# Shaping a nanobody against ThiS

The starting design is a nanobody of 121 residues, modeled against the sulfur carrier protein ThiS.

Target sequence: MNISVNGEPRQVAPGTPLDDVVRTLTAAPSGVAAALNETVVPRTRWSSTSLAEGDRVEILTAVQGG

Starting nanobody: QVQLQESGGGLEQPGGSLRLSCATSGVGLVPVANGWYRQAPGKQRELVATFKLSSTKFYADFVEGRFTISRDNAKNTVYLQMNGLRPEDTAVYYCHAEMYDLDTEVETDYWGQGTQVTVSS

Predicted starting complex, target first:
Amino acid sequence: MNISVNGEPRQVAPGTPLDDVVRTLTAAPSGVAAALNETVVPRTRWSSTSLAEGDRVEILTAVQGG
Amino acid sequence: QVQLQESGGGLEQPGGSLRLSCATSGVGLVPVANGWYRQAPGKQRELVATFKLSSTKFYADFVEGRFTISRDNAKNTVYLQMNGLRPEDTAVYYCHAEMYDLDTEVETDYWGQGTQVTVSS
Repeated sequence: MNISVNGEPRQVAPGTPLDDVVRTLTAAPSGVAAALNETVVPRTRWSSTSLAEGDRVEILTAVQGG
Repeated sequence: QVQLQESGGGLEQPGGSLRLSCATSGVGLVPVANGWYRQAPGKQRELVATFKLSSTKFYADFVEGRFTISRDNAKNTVYLQMNGLRPEDTAVYYCHAEMYDLDTEVETDYWGQGTQVTVSS
């Protein structure tokens, strides 16, 4: 099925959780936020949030020190 | 402590260019939206441009294609490239950010102190 991640097309298996997509983009998921269709999804809900055809995922990095 | 520091303002001639910068501190917070606003003397603060999430941009009608908002995530800095400046663009320009706290899950608005842009008539 087709989704977008940060504006770029991506294919994932049906039923893929948001958590899987986040982990393909960062090894440090505690330092990012994820939004699904313009709504931030709290980290505790990423593994229970299944993606659907046409979903827009955006992964946003926290401000880094130094 | 979240701080937004604007820079790049100044005096310019009509038709000139300026690049405004807004550096963001606040380690552990996520800028889910950024914006530039302006306020001329005796007027209300008005939206100039916004950058939402990773890529969505919006511009006020008066921008007429002259300004471009962008974000450099590595530098935690938002820019406003201002071309074709006009005397009516004279104002204090304010940086704005909506910051999402990863621990509390709260979004909070923050504002810079402003940078003066003056375009001579």

Numbering runs sequentially along each chain, without an antibody scheme. All structures and outcomes here are computed, so every statement about binding is a prediction, never a measurement.

In CDR1, the backbones of G28 and L29 hydrogen-bond to the backbone of target V63, which framework N76 also touches. V27 meets target G65, and V30 nestles among target A33, L60 and A62. In CDR2, L53 lies across target A35, E38 and E58, while S54 hydrogen-bonds to that same E58. In CDR3, Y100 covers target A33 and V40, L102 rests against target G31, V32 and A33, and E105 meets target P42.

Each round is compared with the parent sequence, the best design up to that point.

## Round 1

What does G28→Y/V30→I/E105→P do to the starting design? It ranks worse. The model cannot place the variant reliably, so any explanation is inference. Tyrosine may restrict the backbone that G28 offers to target V63, or isoleucine may crowd the space beside target A33 and L60.

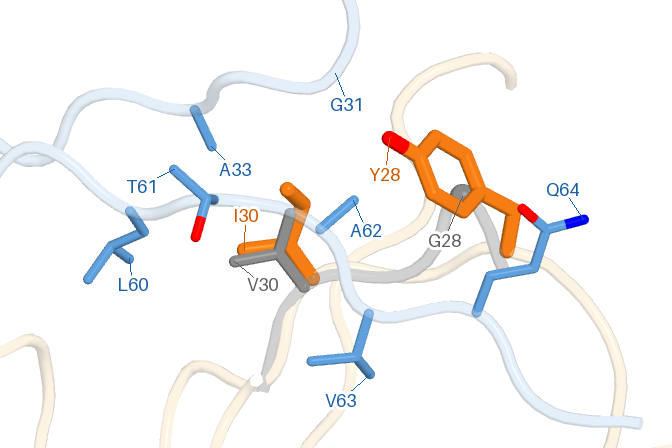
V30→I and G28→Y near target A33, L60 and V63, with old side chains gray, new ones orange and target residues blue. The close-ups each come from a single predicted structure, whose polar contacts are dashed; only those that persist from model to model count as bonds in the text.

## Round 2

How does G26→N/L29→V/L102→E fare? It underperforms in silico. V29 keeps the backbone bond to target V63, and position 26 stays peripheral. E102 gains a salt bridge to target R43 and a hydrogen bond to target G31, but gives up leucine's contact with target V32 and A33. S54 also loses its backbone bond to target E58. The polar gains may not repay these losses.

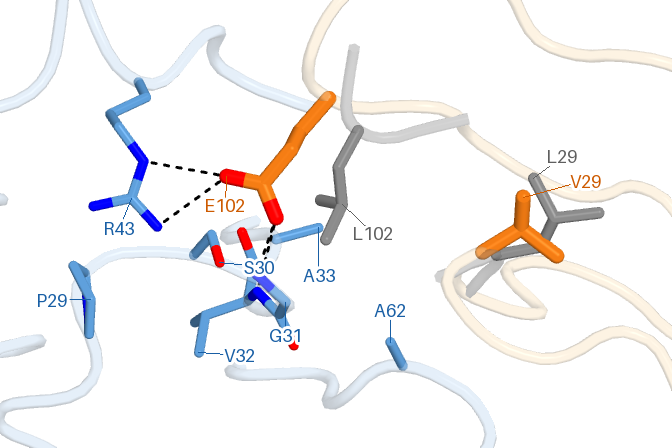
L102→E and L29→V with target G31, V32, A33 and R43.

## Round 3

What follows from L29→S/V32→G/L53→P? The design ranks far worse, and no dependable complex emerges. Proline would withdraw leucine's reach across target A35, E38 and E58, while serine and glycine might loosen CDR1.

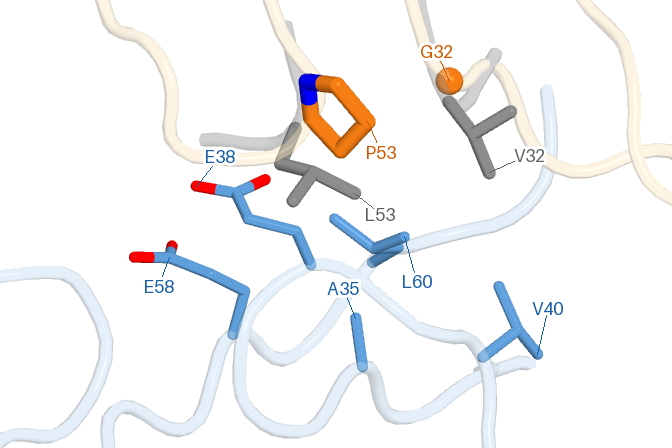
L53→P and V32→G with target A35, E38, V40 and L60.

## Round 4

Does G26→Y/V27→I/L102→A help or hurt? It is expected to hurt. The docking is uncertain, but alanine is plausibly too short to cover target G31, V32 and A33 as leucine does. The bulkier CDR1 residues could also contribute.

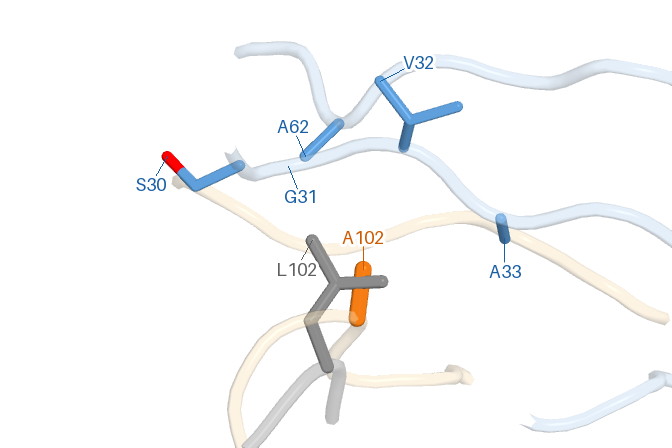
L102→A with target G31, V32 and A33.

## Round 5

Where does G26→R/L53→I/L102→I leave the design? By the model, it is less likely to bind. Both isoleucines keep the leucines' partners, with I53 adding target L60 and I102 adding target A62, while R26 only grazes target V63. However, S54 shifts its hydrogen bonds from target E58 to E38. Branching close to the backbone may displace CDR2 enough to outweigh the added contact.

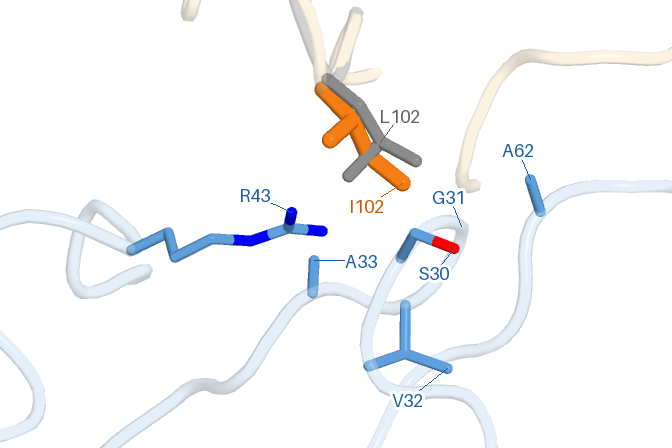
L102→I with target G31, V32, A33 and A62.

## Round 6

What comes of T56→R/E105→Y? The variant ranks better and becomes the parent sequence. T56 has no lasting partner, whereas arginine's long, positive side chain forms salt bridges with target E38 and E58. Y105 touches target P42 just as glutamate does. Complementing the acidic patch is the likelier source of the gain, though the substitutions are not tested separately.

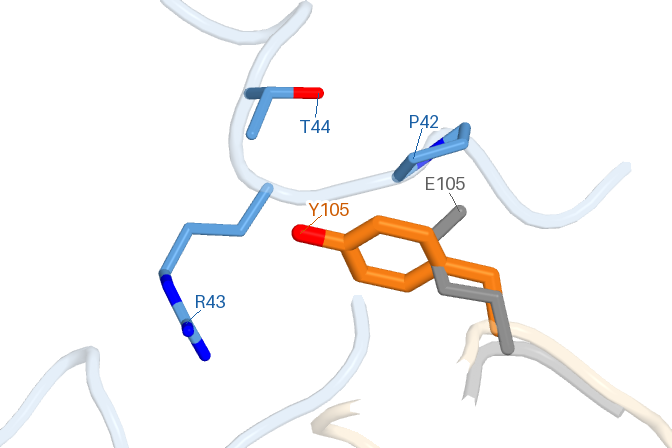
E105→Y with target P42, R43 and T44.

## Round 7

How does the model judge G26→P/P31→M/L53→Y/L102→G? It ranks the variant far worse. New contacts do appear: P26 meets target Q64 and G65, M31 meets target V63, and Y53 hydrogen-bonds to the backbone of target E38. Yet G102 abandons target G31, V32 and A33, and G28 loses its bond to target V63. Those losses probably dominate, even with binder D103 now pairing with target R43.

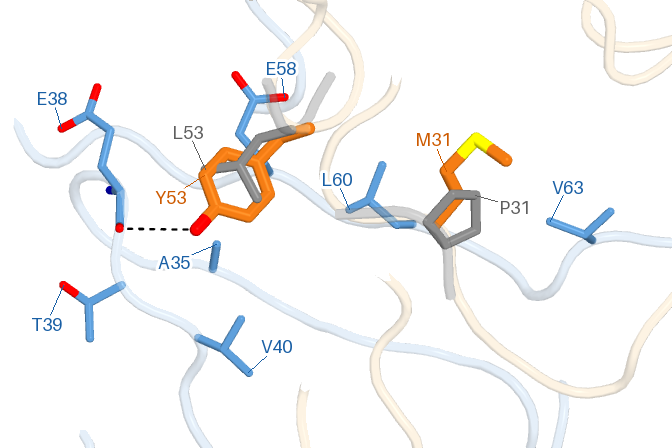
L53→Y and P31→M with target E38, L60 and V63.

## Round 8

What happens with V30→S/L53→R/Y100→K? The design is far less likely to bind, by the model, which finds no trustworthy placement. Polar or charged groups replace side chains that cover target A33, V40 and L60. Arginine might seem suited to the nearby glutamates, but the combination likely sacrifices too much nonpolar contact.

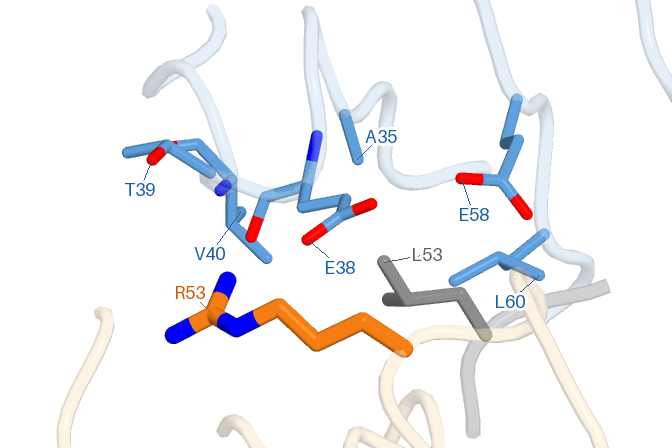
L53→R with target E38, E58 and L60, the variant overlaid on the earlier design's pose.

## Round 9

And G26→P/G28→R/S55→G/R56→K? This underperforms badly in silico, with its position unresolved. Lysine keeps the charge that faces target E38 and E58, though with less reach. Replacing both CDR1 glycines may also deny that loop the shape it needs beside target V63.

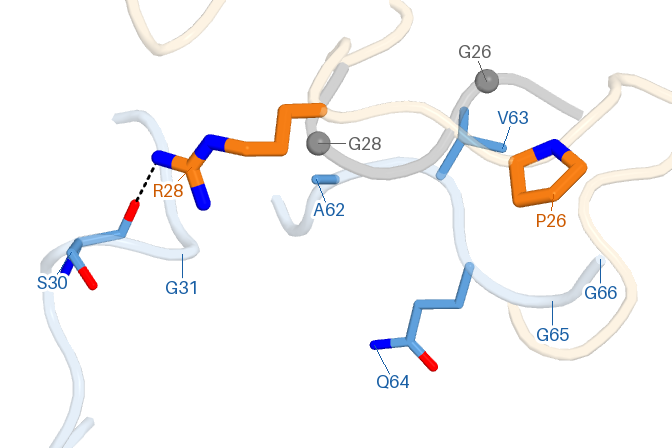
G28→R and G26→P with target V63, Q64 and G65.

## Round 10

What is the effect of L29→V/Y100→W/E107→F? It outperforms the parent sequence in silico and is carried forward. V29 keeps its backbone bond to target V63 and adds nonpolar contact there. W100 trades target A33 for P42 while holding V40, and F107 settles against that valine, which glutamate only brushes. Aromatic cover of this hydrophobic surface plausibly outweighs losing the contacts of V27 with target G65 and G28 with target V63.

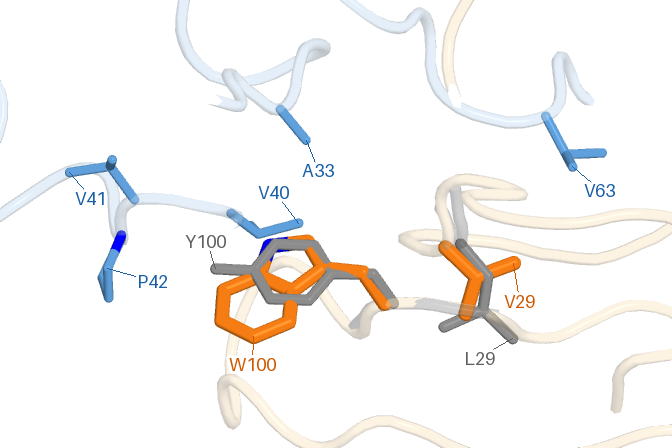
Y100→W and L29→V with target V40, P42 and V63.

## Round 11

Where does S54→A/E98→R/W100→Y/Y105→E land? It ranks about level, so the parent sequence stays. A54 loses the side-chain hydrogen bond to target E58 but keeps the backbone one, and S55 adds its own. Y100 returns to target A33 and V40, E105 still meets target P42, and R98 finds no steady partner. Unless effects cancel, these positions allow some latitude.

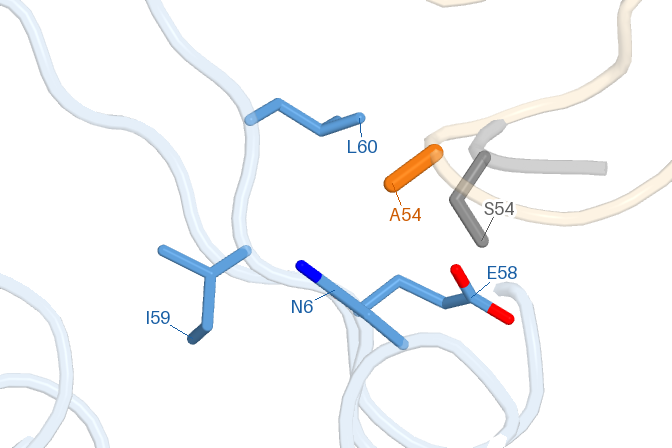
S54→A with target N6, E58 and L60.

## Round 12

What about V32→L/L53→I/W100→L? It is expected to hurt greatly, and the model settles on no convincing arrangement. All remain hydrophobic, so shape may be the issue. Leucine lacks tryptophan's broad face for target V40 and P42, and the other substitutions could disturb the fit around target L60.

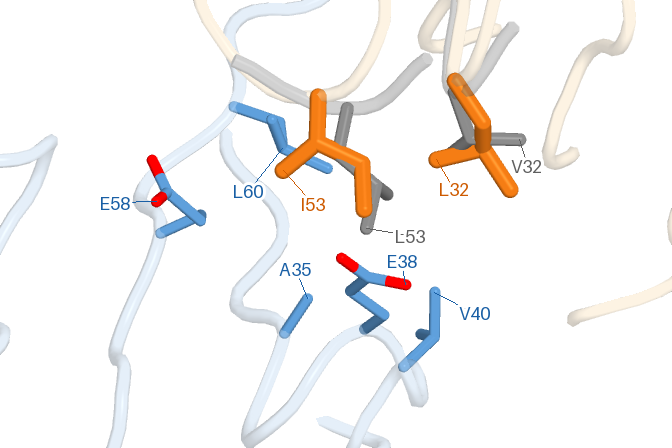
L53→I and V32→L with target A35, E38, V40 and L60.

## Round 13

How does V29→L/V30→A/P31→D/L102→M compare? It ranks far worse, with no credible complex to inspect. Alanine would underfill the space by target A33, L60 and A62, and aspartate would put charge beside nonpolar target V63. Methionine's own effect at 102 cannot be separated out.

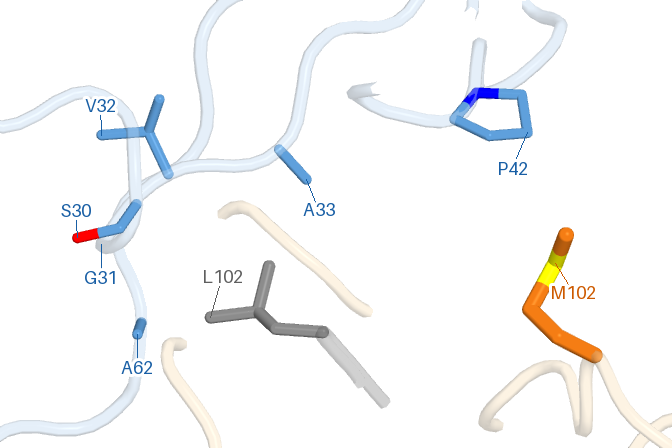
L102→M with target G31, V32 and A33, the variant overlaid on the earlier design's pose.

## Round 14

What does S54→G/T108→L bring? The variant is far less likely to bind, by the model. G54 loses serine's hydrogen bonds to target E58, and neighboring L53 slips off target A35 and E58. Position 108 makes no lasting contact either way. CDR2 appears to loosen in this sequence, though an indirect effect of L108 remains possible.

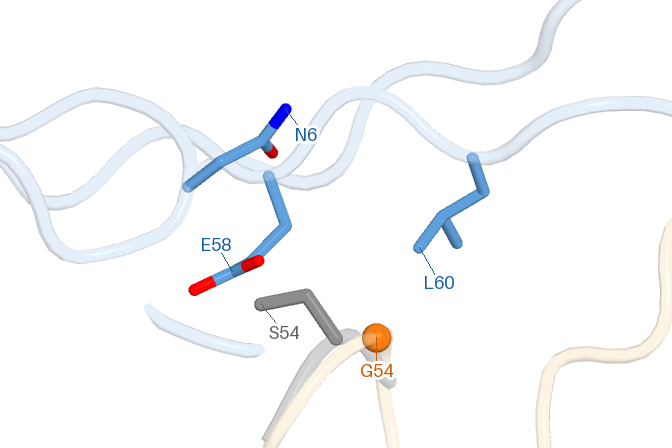
S54→G with target N6, E58 and L60.

## Round 15

What results from V29→I/L53→F/F107→S? It falls far below the parent sequence in silico. I29 preserves the contacts with target V63, and F53 adds target L60. S107, however, leaves target V40, and S54 swaps its side-chain bond to target E58 for the backbone of target I59. Both the missing ring and the shifted CDR2 may be costly.

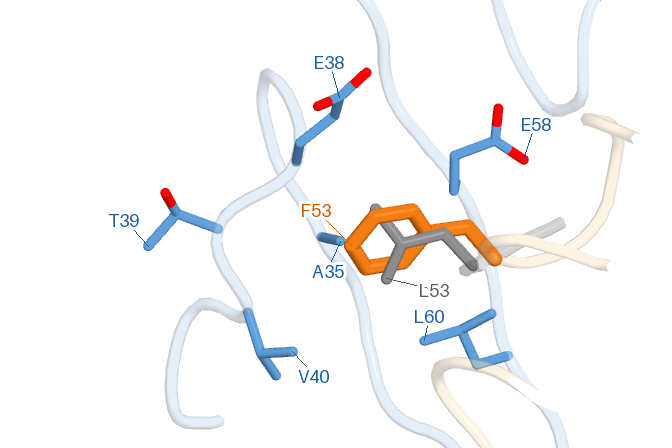
L53→F with target A35, E38, E58 and L60.

## Round 16

How does L53→F fare in the combination L53→F/F107→Y? The design ranks worse. F53 again reaches target L60, and Y107 stays against target V40, so the contacts do not explain the decline. The drop is milder than in round 15, which is consistent with a ring being useful at 107.

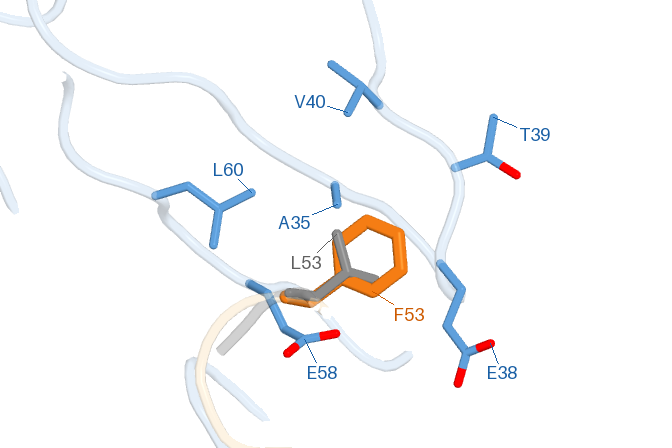
L53→F with target E38, V40 and L60.

## Round 17

What does the model make of V30→F/L53→N/W100→R/F107→W? It ranks far worse and cannot be docked with confidence. Phenylalanine may overfill valine's niche by target A33 and A62. Asparagine and arginine, meanwhile, bring polar groups where leucine and tryptophan provide nonpolar contact.

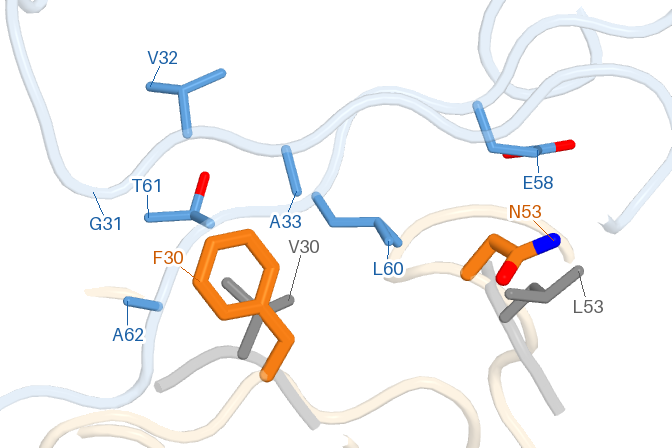
V30→F and L53→N with target A33, E58, L60 and A62.

## Round 18

What happens with P31→I/S54→G/M99→L/Y105→E? It ranks better and becomes the parent sequence. I31 keeps proline's contact with target V63, and L99 has no steady partner. E105 still touches target P42 and now hydrogen-bonds to the backbone of target R43. L53 gains target L60 but leaves A35, L102 regains target V32, and R56 loses its salt bridge to target E38.

Unlike in round 14, G54 retains the backbone bond to target E58. That bond may matter more than the side chain here, although no single substitution can claim the gain.

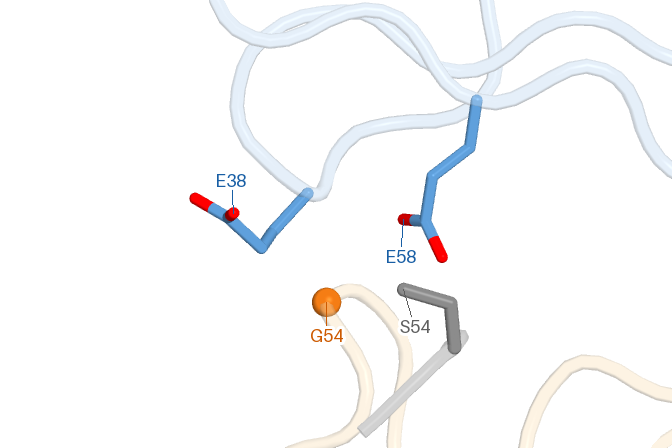
S54→G with target E38 and E58, the old binder overlaid on the new pose.

## Round 19

What follows from G26→N/R56→H/L102→S? It underperforms severely in silico, leaving the binding mode uncertain. G26 now bonds through its backbone to target G65, which asparagine might disrupt. Histidine offers target E38 less reach and little charge, and serine cannot replace leucine's nonpolar cover of target G31, V32 and A33.

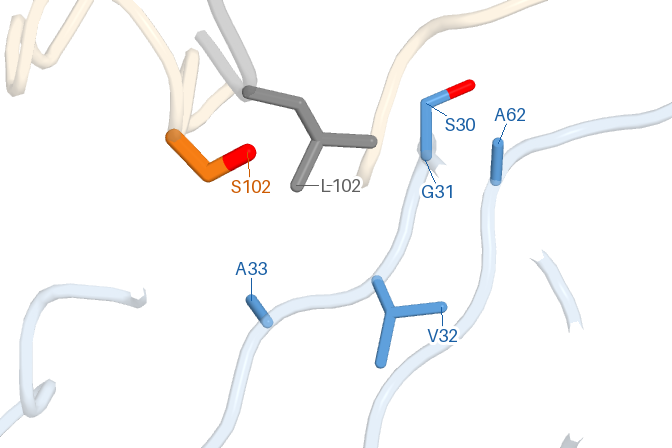
L102→S with target G31, V32 and A33.

## The resulting design

The best design comes from round 18. It ranks far better than the start, and its predicted interface is confident. It carries L29→V/P31→I/S54→G/T56→R/M99→L/Y100→W/E107→F, with position 105 back at its original glutamate.

Final nanobody: QVQLQESGGGLEQPGGSLRLSCATSGVGVVIVANGWYRQAPGKQRELVATFKLGSRKFYADFVEGRFTISRDNAKNTVYLQMNGLRPEDTAVYYCHAELWDLDTEVFTDYWGQGTQVTVSS

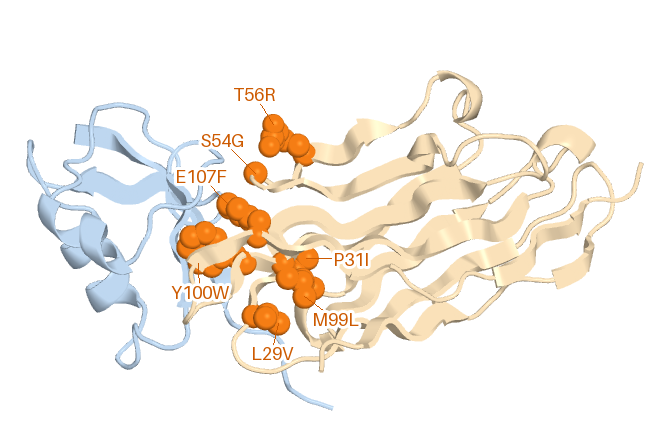
The whole final complex, with the target pale blue, the binder pale orange and side chains that differ from the start as orange spheres.

## What this target wants

The predictions favor closely fitted nonpolar side chains: binder V30 against target A33, L60 and A62, L53 against target E38 and L60, and L102 along target G31, V32 and A33. Every variant altering one of these ranks lower, though always with other substitutions alongside.

Over target V40 and P42, they favor aromatic rings, with tryptophan or perhaps tyrosine at binder position 100 and phenylalanine at 107. Arginine at 56 suits the acidic patch around target E38, although its salt bridges do not persist. Glutamate at 105 can touch target P42 while bonding to the backbone of R43.

Backbone hydrogen bonds complete the modeled interface, joining binder G26 to target G65, V29 to target V63, and a small residue at 54 to target E58. Binder I31 and N76 also flank target V63.

The predictions argue against shrinking the nonpolar anchors, making them polar or charged, enlarging positions 30 and 53, or replacing the CDR1 glycines. They also discourage trading an established fit for extra contacts, since several variants gain partners and still rank worse.